Researcher: How does a nanobody grip a site that offers small alanines, acidic side chains and exposed backbone along a helix, with a greasy leucine on a nearby loop? The target is a DsrE family protein from Imperialibacter.

Target sequence: MEHRIVIQVEHYGSGLTARLADMQADLGAANIEVVLHGEAVRALIGDVQLPLVNSIIACQRALRSQQIDPEQLPAGVQVVPSGLAQIVRRQTEGWAYLKL

Starting nanobody: QVQLQESGGGLVEAGGSLRLSCLGSGLTFRLFLMGWFRQAPGKEREFVASINPSDGSTNYADSVKGRFTISRDNAKNTVYLQMSSLKPEDTAVYYCAGVSRSGAQVWGQGTQVTVSS

Structure prediction before any mutation:
Amino acid sequence: MEHRIVIQVEHYGSGLTARLADMQADLGAANIEVVLHGEAVRALIGDVQLPLVNSIIACQRALRSQQIDPEQLPAGVQVVPSGLAQIVRRQTEGWAYLKL
Amino acid sequence: QVQLQESGGGLVEAGGSLRLSCLGSGLTFRLFLMGWFRQAPGKEREFVASINPSDGSTNYADSVKGRFTISRDNAKNTVYLQMSSLKPEDTAVYYCAGVSRSGAQVWGQGTQVTVSS
């Protein structure tokens, strides 16, 4: 059975990628979507290592609030109008929810 | 440091097949969660498939399920992506990537796959 997990990230801590990779190694097959919102989107314009997951999503409202141009984002980051709405949609679709 | 090198890309007609290879060098390759990503012109890079180091379980993007198979050969430090029933929308640069439990990541430089209609 494949797990489907939406992960809310409000603060992109330095250990996030390691915590996620460790979880992935133990969990087995998983479809993982990481949603960055709030101040977490600021990590996208730094030298942060992005997690190796199925989908990385940035909240456009958060990008605007942090004055980040979507064109500054690294490859592999998708943008949605609202990160919170995306998290709700995934939970309505039956995805497990985590906040890291 | 681990390094990754993709190979096997090329031009193929719709309905055809290709096998991509990703050769790892350096540290113990088998301890990494390995995956394939792809990026089409003008689009964001997207996940294609992954293979878990602990139990070998696999995960696929919905768009490729049933058509693509990820596998690994620990003796050769190689991960494969067998692609079949190829469609023009599969045209992209395909990247191999891996991550260790400590969060260290490595990416290959990519191999072009072009599917003609």
């Amino acid at each position: 059975m494949e797990h489907r997990i939406v992960i809310q990230v409000e603060h992109y801590g330095s250990g996030l990628t390691a915590r996620l990779a460790d979880m992935q190694a133990d969990l087995g097959a998983a479809n993982i979507e990481v949603v960055l919102h709030g101040e977490a989107v600021r990590a996208l314009i730094g030298d942060v290592q992005l997690p190796l997951v199925n989908s990385i999503i940035a909240c456009q409202r958060a990008l605007r609030s942090q004055q980040i141009d979507p064109e500054q984002l690294p490859a592999g980051v998708q943008v949605v109008p609202s990160g919170l709405a995306q998290i709700v949609r995934r939970q309505t679709e039956g995805w497990a929810y985590l906040k890291l | 440091q681990v390094q990754l090198q993709e190979s096997g890309g090329g031009l193929v007609e719709a309905g055809g097949s290709l096998r991509l290879s990703c050769l790892g060098s350096g540290l113990t390759f088998r301890l990494f969660l390995m995956g394939w990503f792809r990026q089409a012109p003008g689009k964001e890079r997207e996940f294609v498939a992954s293979i878990n180091p602990s139990d070998g379980s696999t995960n696929y993007a919905d768009s490729v399920k049933g058509r693509f198979t990820i596998s690994r050969d620990n003796a050769k430090n190689t991960v494969y992506l067998q692609m079949s029933s190829l469609k023009p929308e599969d045209t992209a640069v395909y990247y191999c990537a891996g991550v260790s439990r400590s969060g260290a990541q490595v990416w290959g430089q990519g191999t072009q796959v072009t599917v003609s209609s």

Modeller: It has to combine nonpolar packing with well-placed polar partners. Every structure and outcome here is a prediction, and real binding may differ. Numbering runs sequentially along each chain, without an antibody scheme.

At the start, the binder's CDR2 loop hydrogen-bonds to the target's backbone around Q24 to A29, and its CDR3 loop spans the helix and the target's Q49 to L52. Framework residues F37 and W107 also pack against that leucine.

Researcher: The first round pairs S57N with R101H. S57 in CDR2 rests on target A29 and bonds to its backbone. R101 in CDR3 lies against target A25 and forms salt bridges with D22 and D26. What happens?

Modeller: The pair ranks worse, so the starting design remains the baseline. No reliable pose emerges. Histidine is shorter than arginine and mostly uncharged, which may cost the salt bridges, but the two changes can't be separated here.

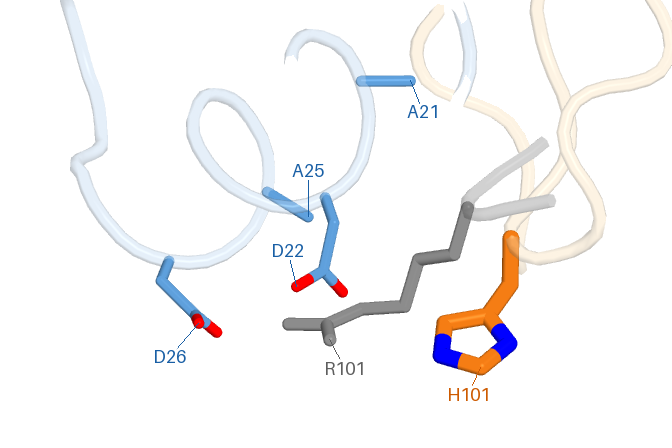
R101H overlaid on the earlier pose near target A21, D22, A25 and D26, with the old side chain gray, the new one orange and target residues blue. Throughout, dashed lines are the polar contacts of just the one model drawn; some don't hold up in repeat predictions, and the text doesn't count them.

Researcher: What about N59T in CDR2? The asparagine hydrogen-bonds to target E2 and N54 and touches A30.

Modeller: Predicted affinity is higher, and this becomes the baseline. Threonine packs against target E2 and bonds to the backbone of A30. Its short, branched side chain may hold a hydroxyl near that strand with little freedom to lose.

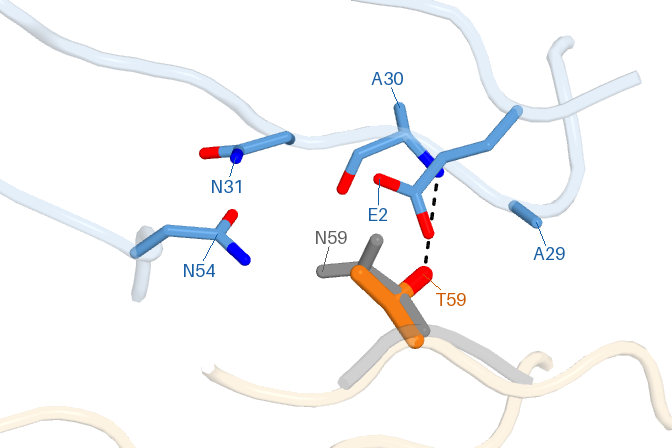
N59T with target E2, A29, A30, N31 and N54.

Researcher: Next is R101K, at the arginine that packs against target D22 and A25 and pairs with D22 and D26.

Modeller: It ranks worse. The binder adopts another pose, with the lysine against target Q49. Positive charge alone seems insufficient: arginine's broad, flat tip can probably span the aspartates in a way that lysine's amine cannot.

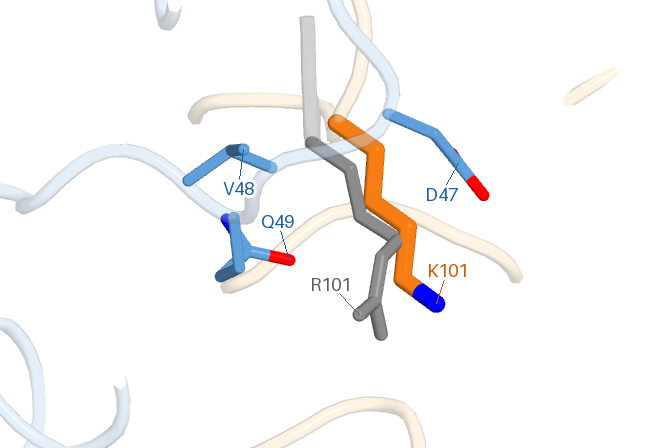
R101K, with the old binder overlaid, near target D47, V48 and Q49.

Researcher: And G98K in CDR3, where the glycine only grazes target L52?

Modeller: Predicted affinity is far lower, and the binder has no dependable placement. Its neighbours A97 and V99 both pack on target L52, so a long, charged side chain may disturb that stretch.

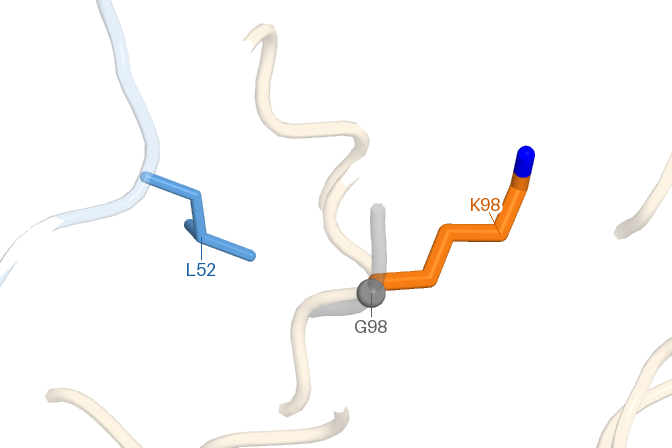
G98K overlaid on the earlier pose beside target L52.

Researcher: N52 in the binder's CDR2 bonds to the backbone of target Q24 and sits against G28. How does N52R fare?

Modeller: Far worse in the ranking. The pose shifts, and the arginine only brushes target T17 and A18. The binder's S54 and S57 lose their bonds to the target's backbone, and its F47 leaves target N54. Arginine is probably too long for such a close approach.

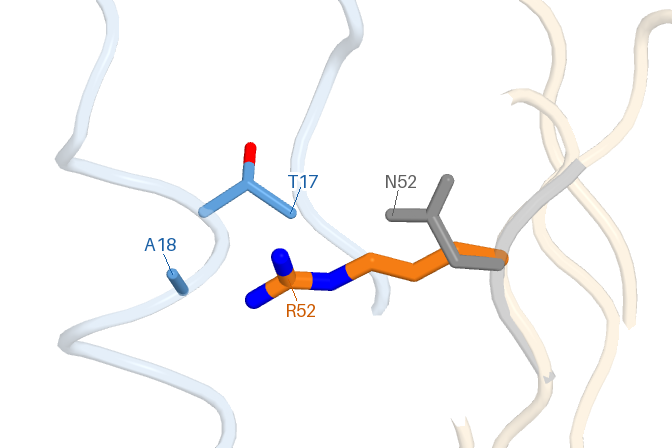
N52R, with the old binder overlaid, near target T17 and A18.

Researcher: Now R101V puts a small nonpolar residue where arginine meets target D22, A25 and D26.

Modeller: That ranks worse. In a different pose, valine makes only glancing contact with target G46 to Q49. It cannot form salt bridges, so the binder likely loses an anchor on the helix.

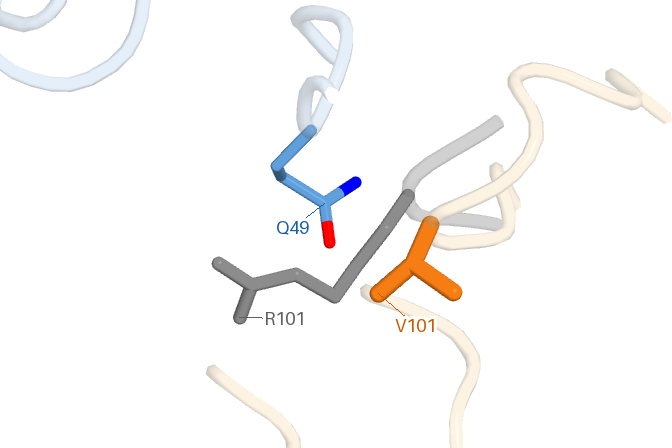
R101V, with the old binder overlaid, near target Q49.

Researcher: Q105 in CDR3 packs against target Q49 and bonds to the backbone of L50. What does Q105Y do?

Modeller: It ranks far worse, with no trustworthy pose. The rigid aromatic ring may be too bulky beside this target loop, though the contacts can't confirm that.

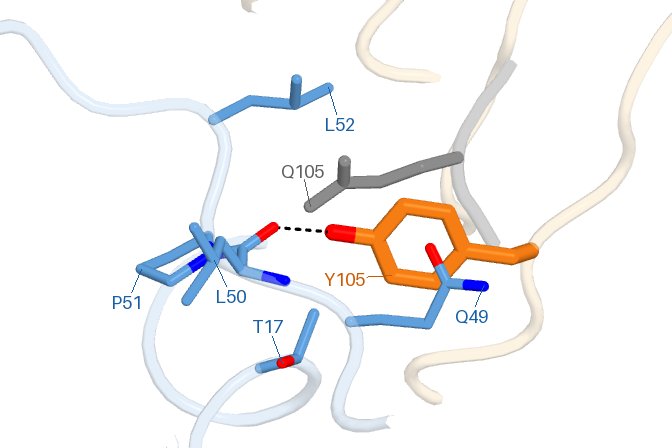
Q105Y with target T17, Q49, L50, P51 and L52.

Researcher: Take S57H with G103D. The serine bonds to target A29's backbone, and the CDR3 glycine lightly touches target T17, A18, A21 and Q49.

Modeller: Together they give lower predicted affinity. The pose differs: histidine has no consistent target contact, and aspartate just reaches target L50 and P74. Both add bulk where small residues approach the target, so either could be responsible.

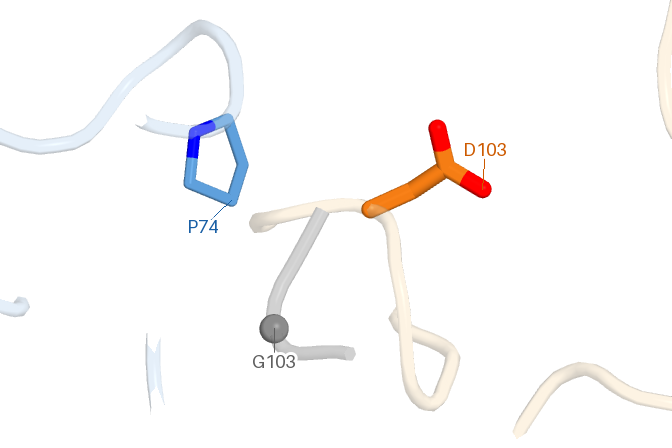
G103D, with the old binder overlaid, near target P74.

Researcher: What about S57N alone, replacing the serine that rests on target A29 and bonds to its backbone?

Modeller: The design ranks far worse. Asparagine hardly touches A29, and the hydrogen bond is gone. The position seems to need serine's short reach, since a longer polar side chain doesn't reproduce the bond.

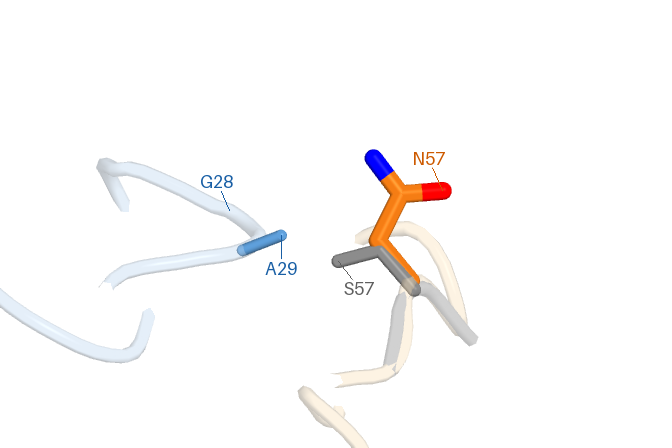
S57N with target G28 and A29.

Researcher: The next round combines L33W and R101Y. L33 in CDR1 packs against target Q24, while R101 holds target D22 and D26.

Modeller: Predicted affinity is far lower, and the pose is uncertain. Tryptophan may crowd the helix, and tyrosine lacks the charge for the aspartates. Their separate effects are unknown.

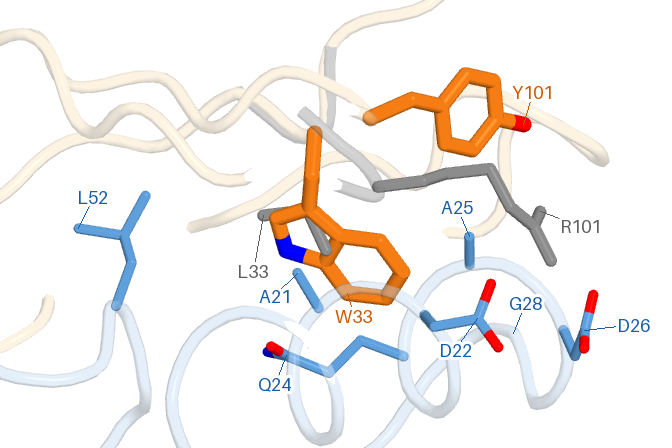
L33W and R101Y overlaid on the earlier pose near target A21, D22, Q24, A25, D26, G28 and L52.

Researcher: And N52Y with Q105V? The binder's N52 bonds to target Q24's backbone, and its Q105 meets target Q49 and L50.

Modeller: This pair ranks far worse and yields no convincing pose. Tyrosine may be too large at binder position 52, as arginine appears to be, but this round can't apportion the loss.

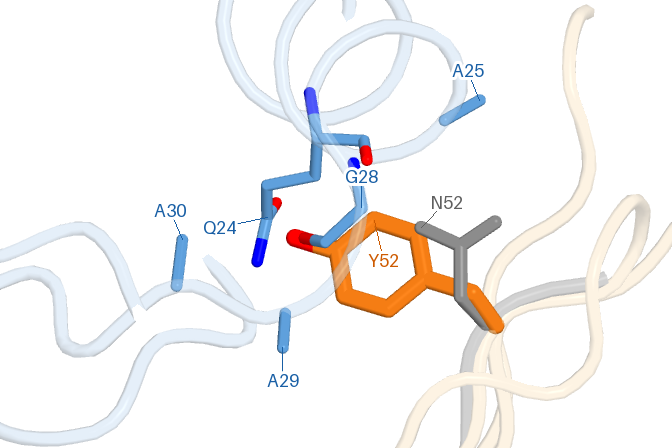
N52Y overlaid on the earlier pose near target Q24, A25, G28, A29 and A30.

Researcher: R101Q offers a neutral amide in place of the arginine paired with target D22 and D26. How does it compare?

Modeller: Predicted affinity is lower. The binder sits differently, with glutamine skimming target G46 to Q49, much as valine does. Taken together, the substitutions suggest that the aspartates need both arginine's charge and its shape.

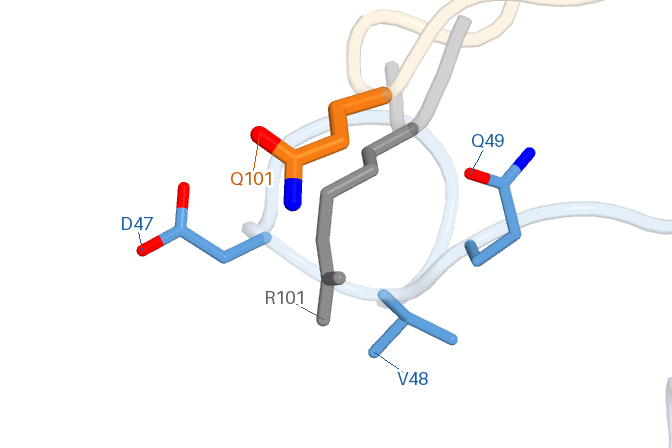
R101Q, with the old binder overlaid, near target D47, V48 and Q49.

Researcher: V99 in CDR3 packs against target A21 and L52. What comes of V99Q?

Modeller: It ranks far better and joins N59T in the baseline. Glutamine keeps that packing and adds hydrogen bonds to target Q24 and the backbone of L52. The binder's R101 gains a backbone-to-backbone bond with target D22, although its L33 no longer packs on target Q24. The gain probably comes from a side chain whose carbons cover nonpolar surface while its amide links the helix to the loop.

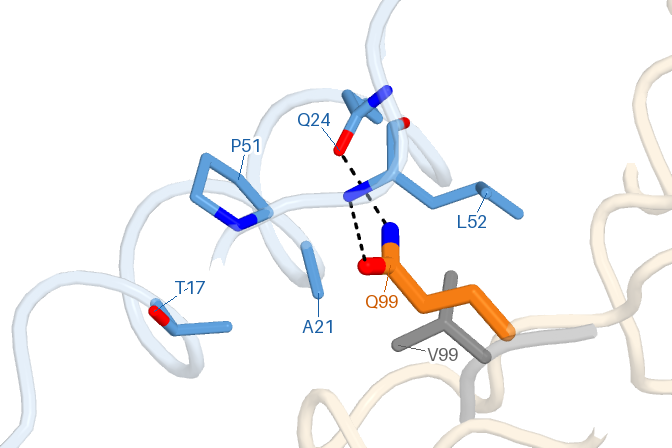
V99Q with target T17, A21, Q24, P51 and L52.

Researcher: Now A104L with Q105V, both in CDR3. A104 has no lasting target contact. Q105 packs against target Q49 and bonds to it and to L50's backbone.

Modeller: Predicted affinity is higher, so both changes enter the baseline. The new leucine also makes no lasting contact. Valine packs against target Q49 and L52 and bonds to Q49 through backbone, while the L50 bond disappears. Extra cover for L52 could explain the gain, but leucine might contribute by shaping CDR3, and neither change is seen alone.

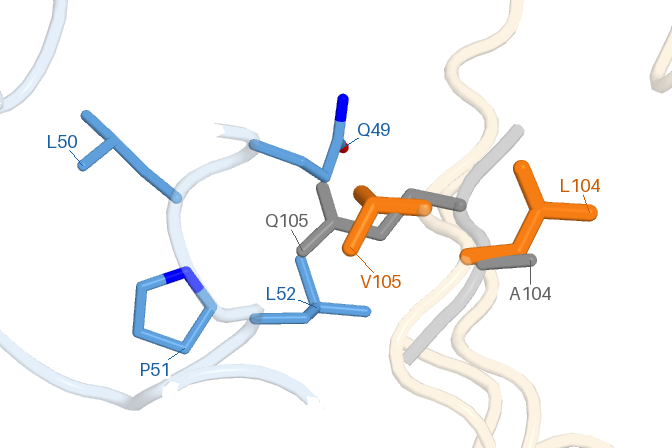
A104L and Q105V with target Q49, L50, P51 and L52.

Researcher: What about G103N, at the glycine that grazes target T17, A18, A21 and Q49?

Modeller: It ranks far worse. The pose changes, leaving asparagine in faint contact with target P74 and A75. As in the round containing aspartate here, a side chain may not fit, or CDR3 may need a bend that glycine makes easily.

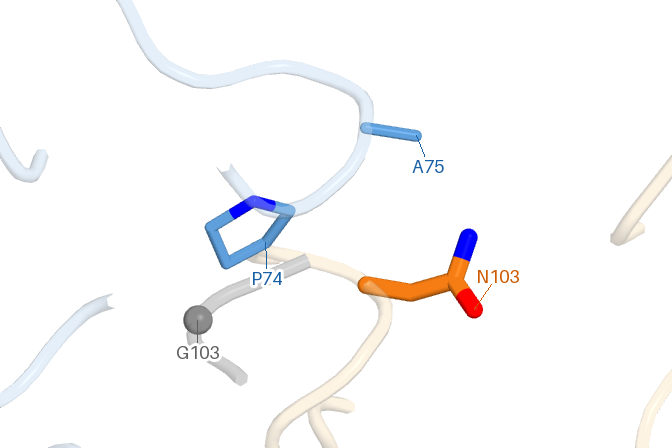
G103N, with the old binder overlaid, near target P74 and A75.

Researcher: P53 in CDR2 packs against target A25. How does P53M do?

Modeller: Predicted affinity is far lower. Methionine finds no steady contact. The binder's F32 now packs against target A21, Q24 and A25, but S54 loses its bond to target A25's backbone, and R101 its backbone bond to target D22. Proline's rigidity probably holds CDR2 in the shape that fits the helix.

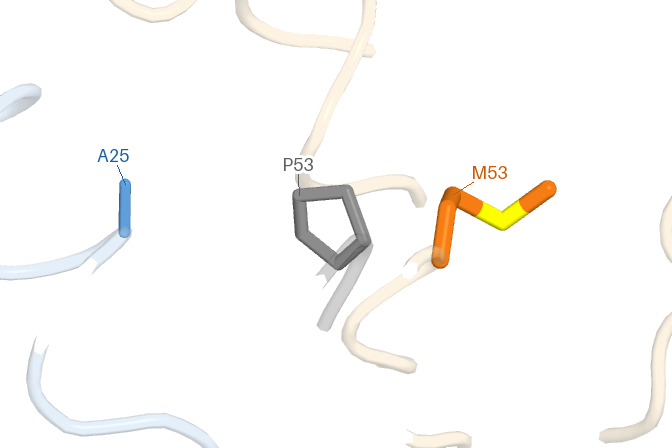
P53M with target A25.

Researcher: Which design is best overall?

Modeller: The one carrying N59T, V99Q, A104L and Q105V. It ranks far better than the start, and its interface is predicted with confidence.

Final nanobody: QVQLQESGGGLVEAGGSLRLSCLGSGLTFRLFLMGWFRQAPGKEREFVASINPSDGSTTYADSVKGRFTISRDNAKNTVYLQMSSLKPEDTAVYYCAGQSRSGLVVWGQGTQVTVSS

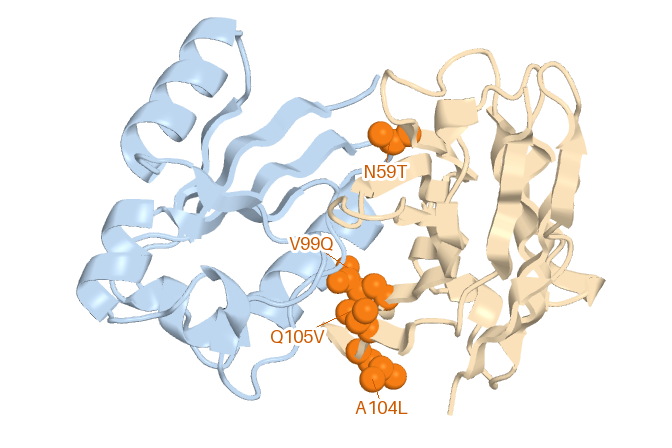
The final complex, with the target pale blue, the binder pale orange and side chains that differ from the start as orange spheres.

Researcher: So what does this target want from a binder?

Modeller: The predictions favor a compact CDR2 that bonds to the target's backbone from Q24 to A30, using the binder's N52, S54, S57 and T59, with P53 as a likely brace. In CDR3, they favor arginine at 101 for the target's D22 and D26, and glutamine at 99 to bridge the target's Q24 and L52. That leucine suits a nonpolar surround, supplied by the binder's F37, A97, W107 and V105, with the valine favored only in company with L104.

They disfavor longer side chains at binder positions 52, 53 and 57, an aromatic ring at 105, replacing the glycines at 98 and 103, and giving up R101, even for lysine.